Designing a minibinder against an Icd-like protein

The starting design is an 83-residue helical minibinder that rests its second and third helices against the host cell division inhibitor Icd-like protein of Enterobacterales, possibly a single domain of it. All structures here are computed, and every gain, loss or tie is an estimate rather than a measurement.

Target: MSTIHTQTHSQFIWLFLAVRRSDLRDKPHRRQVTAPDYQTARRLIARDFVAAFAGRMPSGTLPH

Starting design: NEEEEEEEEEEEIVEAIIRIARRALKRVFRRAKKSGQDLHEARLRIIVKVIRKLRRKGFHNEKIEEKIFEKVEEIAEEIEEEQ

Folding the sequences together gives this model.
């Protein structure tokens, strides 16, 4: 009777300007990461890239 | 243990580098804002410069590079809030 169906958190498209960590002399490229929050997005991009935050857009899809 | 001691030493170095990067970030951001330059490229240039400096000193630690990324973004937010 008291069960509430809660909506999962929204996802965002996080934009970065990035270069590979293995080749810091390369040209920067724009990259997108879909994640629920900034720290998650940064952690994903930082695995392979040195990046600077460049923007955020709402995702059109809510996770279920 | 040796891993914990190394991490503490690396954190001290990161803090010192970030203190220097704060001045450079403020300078670059003020110029970029005044001239309308892309602040995202300015942020990236600072992060890359700091990481290359650490690598020249022998530090190739993914956790340190991630902390620098985090700290540079925090500084950028502070500067944007000021002006």
């Amino acid at each position: 009777m008291s069960t509430i169906h809660t909506q999962t958190h929204s996802q965002f498209i996080w934009l970065f300007l990035a270069v590979r960590r293995s080749d810091l002399r390369d040209k920067p490229h724009r990259r997108q990461v879909t994640a629920p929050d900034y720290q998650t997005a940064r952690r994903l991009i930082a695995r392979d890239f040195v990046a600077a935050f460049a923007g955020r857009m709402p995702s059109g899809t809510l996770p279920h | 243990n040796e891993e914990e001691e190394e991490e503490e030493e690396e954190e001290e170095i990161v803090e010192a580098i970030i203190r220097i990067a704060r001045r450079a970030l403020k300078r670059v951001f003020r110029r970029a804002k005044k001239s309308g330059q892309d602040l995202h490229e300015a942020r990236l240039r600072i992060i890359v410069k700091v990481i290359r400096k650490l690598r020249r000193k022998g530090f190739h630690n993914e956790k340190i590079e991630e902390k620098i990324f985090e700290k540079v973004e925090e500084i950028a937010e502070e500067i944007e809030e000021e002006q």

Helix 2 lies across the target's strands and an adjoining loop, with binder L44 set among target L17, A18, P28, V50 and A51. Helix 3 offers glutamates to target R21 and R42. Each variant is made from, and compared with, the baseline, meaning the best design so far.

1. Binder I51 rests against target L24 and V50. Would I51L be predicted to tighten or loosen the grip on the target? Loosen it, so the baseline stays. The variant cannot be placed on the target with confidence. Leucine is as greasy as isoleucine but branches farther from the backbone, so shape may matter here.

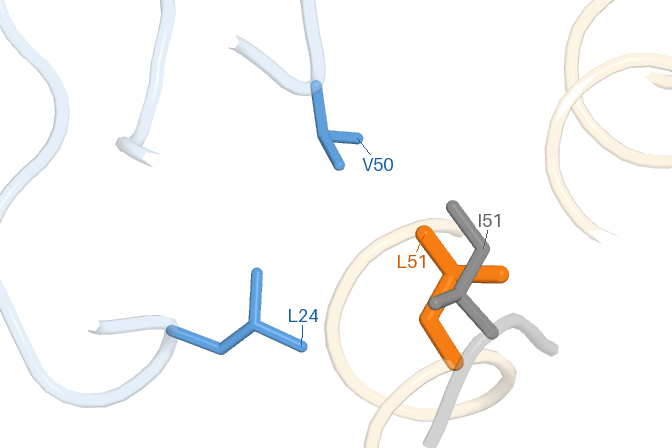
I51L beside target L24 and V50, with the old side chain gray, the new one orange and target residues blue. These views use one predicted model apiece and draw its polar contacts as dashes; the text goes by what most predictions agree on, which may be fewer bonds.

2. Binder R55 hydrogen-bonds to the backbone of target R21, close to that residue's positive charge, and leans on target L24. Does R55A compromise predicted binding? Yes, it does, and the swap is dropped. Again no reliable pose emerges. The hydrogen bond and the long side chain probably outweigh any repulsion between the arginines.

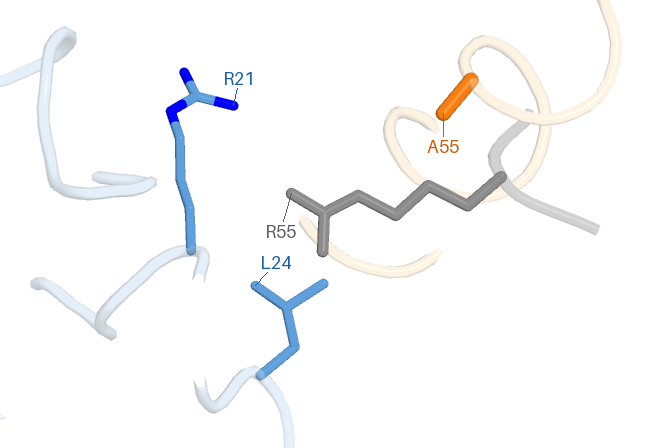
R55A with target R21 and L24.

3. Binder I47 contacts target V50. If we introduced I47K, should we expect the binder to improve? Yes, improvement is expected, and this becomes the baseline. Lysine keeps the V50 contact and adds a hydrogen bond to the backbone of target A51, while neighboring contacts rearrange. Its hydrocarbon stem likely stands in for isoleucine as its amine reaches a polar partner.

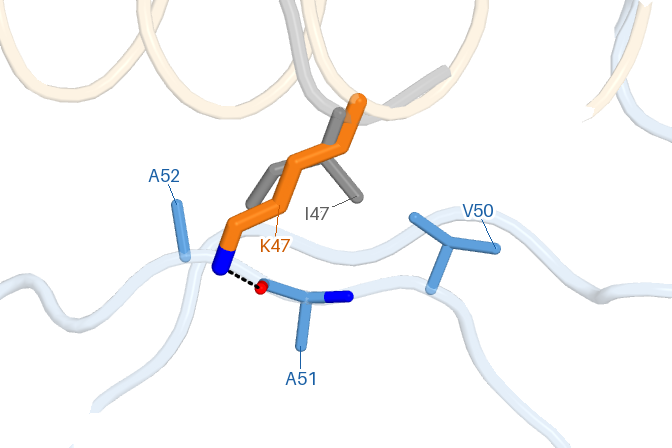
I47K with target V50, A51 and A52.

4. Binder Q37 has no lasting contact with the target. How is modelled binding affected by Q37L? Negatively, so the baseline is unchanged. Leucine finds no partner either. Elsewhere, binder E41 leaves target L17, and contacts around target R21 shift, but nothing clearly explains the decline.

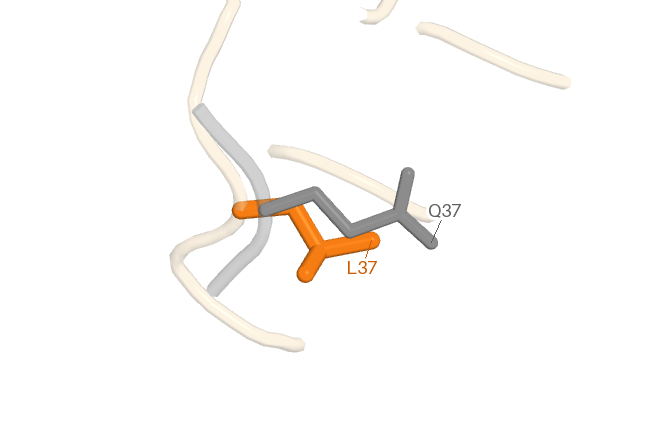
Q37L, with no target residue near enough to draw.

5. Binder F69 now sits against target V50. In which direction does F69E move predicted binding? Upward, and the swap is kept. Glutamate still touches V50 and forms a salt bridge with target R21, although binder E66 loses its bridges to target R21 and R42. An acid seems to suit this arginine-flanked spot better than an aromatic ring.

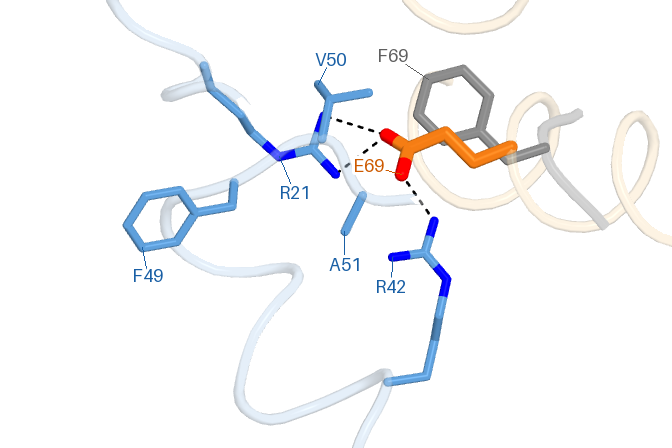
F69E with target R21, R42, F49, V50 and A51.

6. Binder E69 pairs with target R21 and touches target V50. Would E69D tighten or loosen the modelled grip? Loosen it, so glutamate stays. Aspartate loses both contacts and only grazes target R42 and A46. It has the same charge but is one carbon shorter, which suggests that reach matters too.

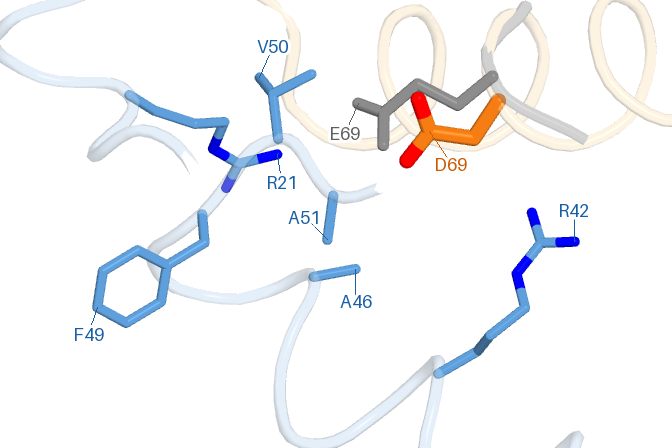
E69D with target R21, R42, A46, F49, V50 and A51.

7. Binder E69 therefore still holds target R21 and V50. Does E69K compromise predicted binding? Yes, severely, and it is discarded. The model finds no trustworthy placement for the binder. Lysine has the length, but it removes the salt bridge and probably repels the nearby target arginines.

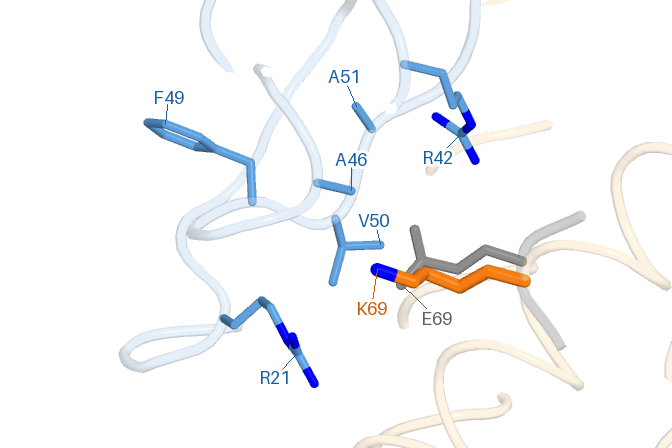
E69K with target R21, R42, A46, F49, V50 and A51.

8. Binder H40 hydrogen-bonds to the backbone of target F53 and touches target A54. With H40A, should we expect the binder to improve? Yes, a gain is expected, giving a new baseline. Alanine retains only the A54 contact. A small, helix-friendly residue may let the surfaces settle together well enough to repay the lost bond.

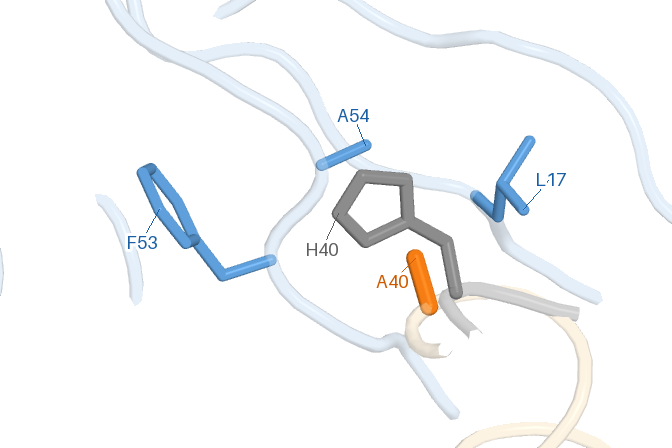
H40A with target L17, F53 and A54.

9. Binder E65 forms a salt bridge with target R21. How is predicted binding affected by E65L? Negatively, and E65 is retained. Leucine makes no consistent contact, and binder V48 and R55 both come away from target L24. The charge pair likely helps hold the binder against this loop.

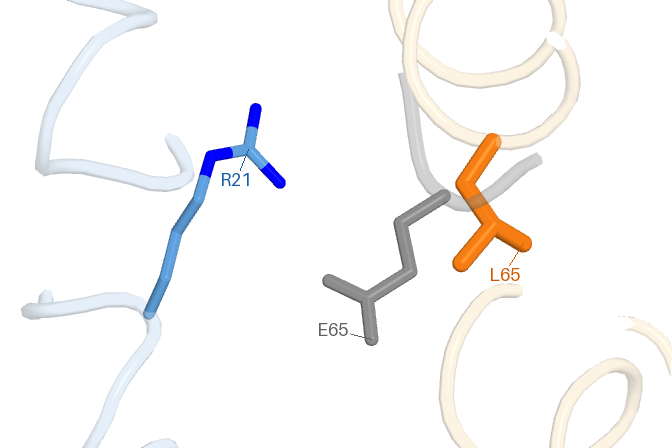
E65L with target R21.

10. Binder A40 nestles against target A54. Which way does computed binding go with A40G? Downward, so alanine remains. Glycine only brushes target L17, A52 and F53, and binder R43 loses its hydrogen bond to the F53 backbone. Removing the methyl group probably leaves a gap and makes the helix more flexible.

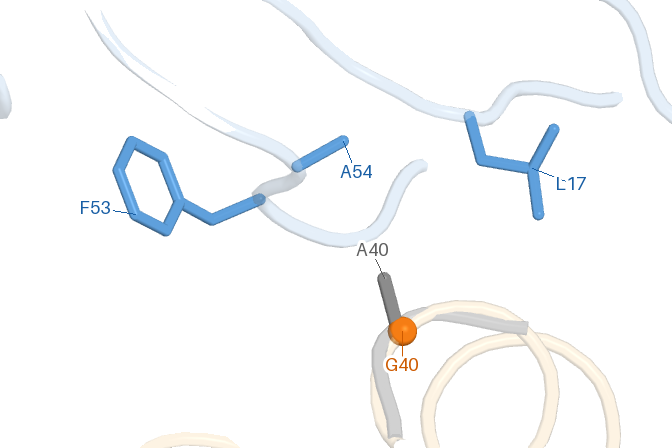
A40G with target L17, F53 and A54.

11. Binder R43 hydrogen-bonds to the backbone of target F53. Would R43I be expected to tighten or loosen the grip? Tighten it, and the swap is carried forward. Isoleucine settles on target A52, binder E41 meets target L17, and binder E73 gains a hydrogen bond and close contact with target Y38. A compact hydrophobic group seems a better match for this alanine-rich strand.

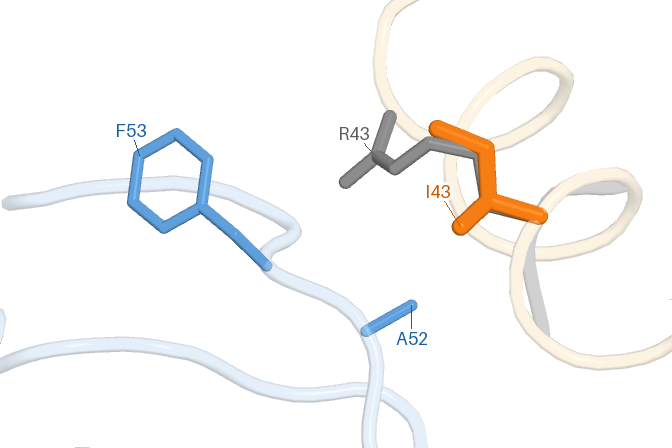
R43I with target A52 and F53.

12. Binder E41 touches target L17, R55 holds target R21 and L24, E66 skims target R21, R42 and A46, and E69 engages target R21 and V50. Does E41D/R55K/E66Y/E69A compromise predicted binding? Yes, and none of these swaps is kept. D41 preserves the L17 contact and Y66 meets A46, but K55 merely grazes L24 and A69 loses its partners. The lost bonds to R21 are plausible causes, though no single swap can be blamed.

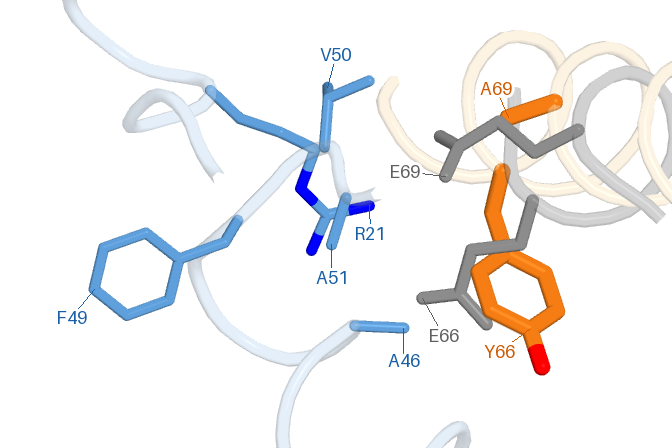
E69A and E66Y with target R21, A46, F49, V50 and A51.

13. Binder E73 lies against target Y38, hydrogen-bonds to it and forms a salt bridge with target R42. If we introduced E73D, should we expect improvement? No, expect no meaningful change, and the baseline stands. The shorter aspartate hardly reaches either partner, so these attractive-looking bonds may contribute little overall.

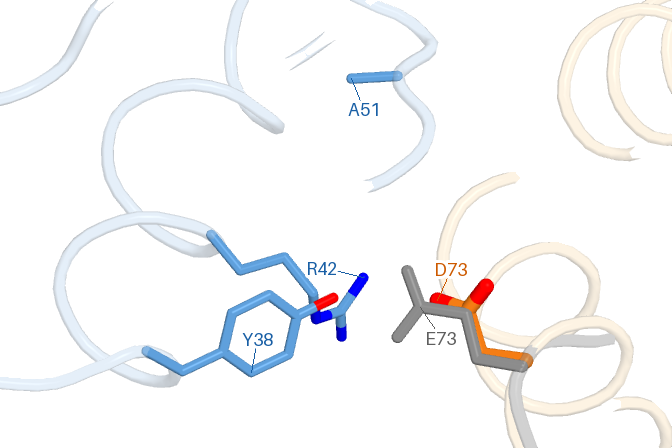
E73D with target Y38, R42 and A51.

14. Binder A40 touches target A54, L44 covers target L17, A18, P28, V50 and A51, E70 skims target R42, and E73 engages target Y38 and R42. How is predicted binding affected by A40I/L44A/E70D/E73D? It isn't, really, so the baseline is kept. A44 and D73 make only faint contact, but I40 spreads over target L17, A52 and A54, and D70 pairs with R42. Binder R45 also reaches target P28, and V48 reaches target V19 and V50. These gains may offset the smaller residue at 44.

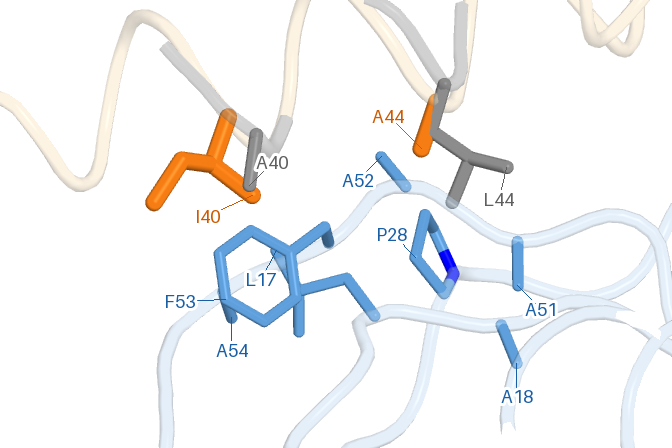
L44A and A40I with target L17, A18, P28, A51, A52, F53 and A54.

15. Binder E5 and E81 have no regular target partners, Q37 grazes target R30, and E66 skims target R21, R42 and A46. In which direction does E5L/Q37L/E66I/E81A move predicted binding? Upward, and all these swaps enter the baseline. L37 now meets target L17 and I66 meets A46, while L5 and A81 remain out of contact. Added hydrophobic contact may help, but the credit cannot be divided, and Q37L alone did worse on an earlier baseline.

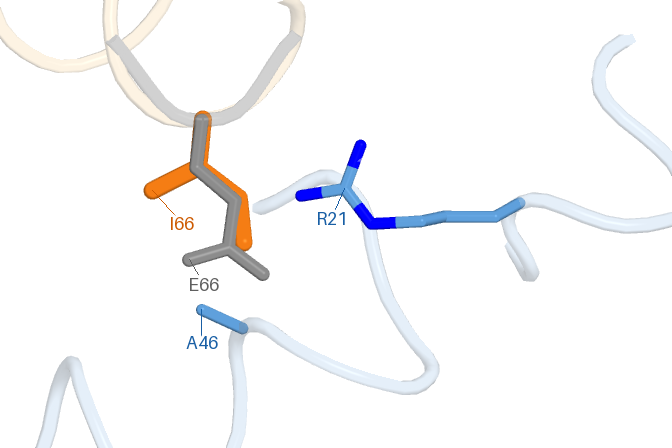
E66I with target R21 and A46.

16. Binder I43 rests on target A52. Would I43T tighten or loosen the computed grip? Loosen it, so isoleucine stays. Threonine still touches A52, while binder E73 trades its salt bridge with target R42 for a hydrogen bond to the target F53 backbone. The smaller, more polar side chain probably covers the strand less well.

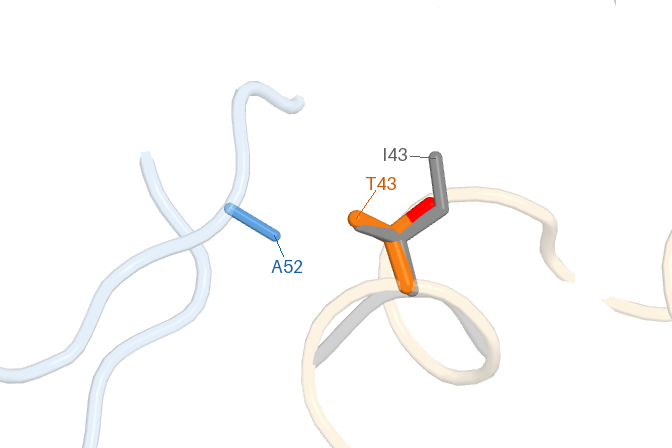
I43T with target A52.

17. Binder A40 now contacts target L17 and A54. Does A40W compromise predicted binding? Yes, by a large margin, and it is rejected. Tryptophan touches the same residues, so the contacts alone do not explain the drop. Its bulky rings may crowd a closely fitting spot.

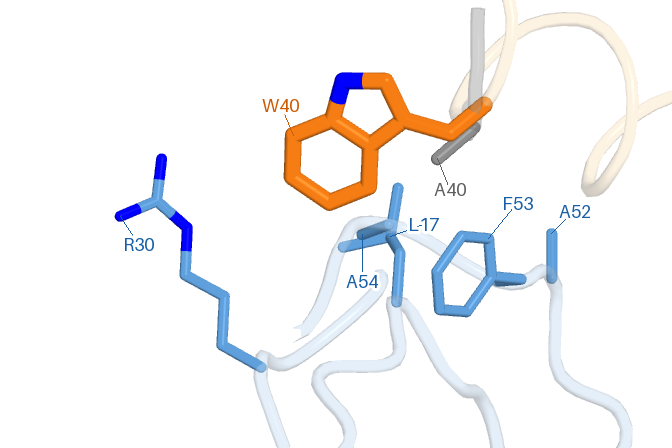
A40W with target L17, R30, A52, F53 and A54.

18. Binder I66 lies against target A46. With I66D, should we expect the binder to improve? No, expect about the same binding, and I66 is retained. Aspartate only brushes target R42 and A46, while binder E70 pairs with R42 and L44 reaches target V19. Either the A46 contact matters little or these gains compensate.

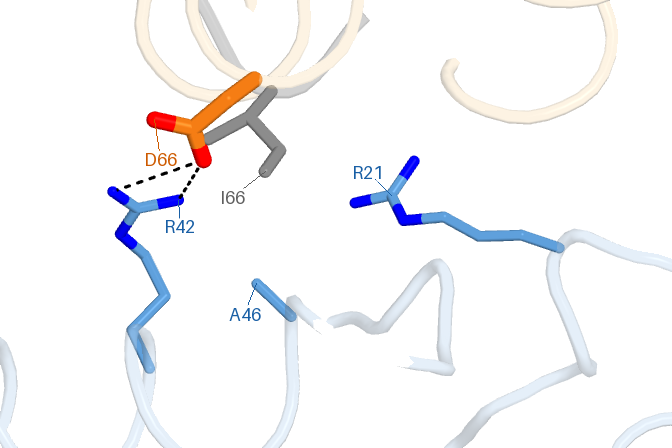
I66D with target R21, R42 and A46.

The best design overall is variant 15, which differs from the start by E5L/Q37L/H40A/R43I/I47K/E66I/F69E/E81A. It is predicted to bind far better than the starting design, with a confidently modelled interface.

Final design: NEEELEEEEEEEIVEAIIRIARRALKRVFRRAKKSGLDLAEAILRIKVKVIRKLRRKGFHNEKIEIKIEEKVEEIAEEIEAEQ

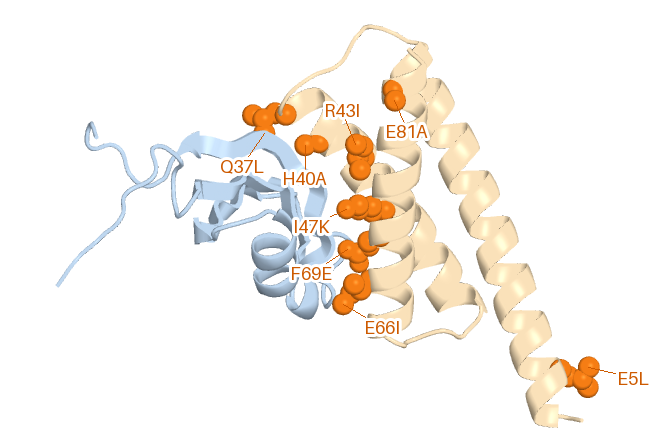
The final complex, with the target pale blue, the binder pale orange and side chains that differ from the start as orange spheres.

On helix 2, the predictions favor a closely fitted hydrophobic face: alanine at binder position 40 against target L17 and A54, isoleucine at 43 on target A52, and isoleucine at 51 against target L24 and V50. Binder L44 sits at the center, although alanine is tolerated there alongside other swaps, including A40I. Binder K47 and R55 combine long stems with hydrogen bonds to the target backbone at A51 and R21.

On helix 3, the predictions favor glutamates at binder positions 65 and 69, both pairing with target R21 and the latter also reaching target R42 and V50. Positions 66 and 73 are more forgiving, each accepting aspartate. They argue against tryptophan or glycine at 40, threonine at 43, leucine at 51 or 65, alanine at 55, and a shorter acid or, especially, a positive charge at 69.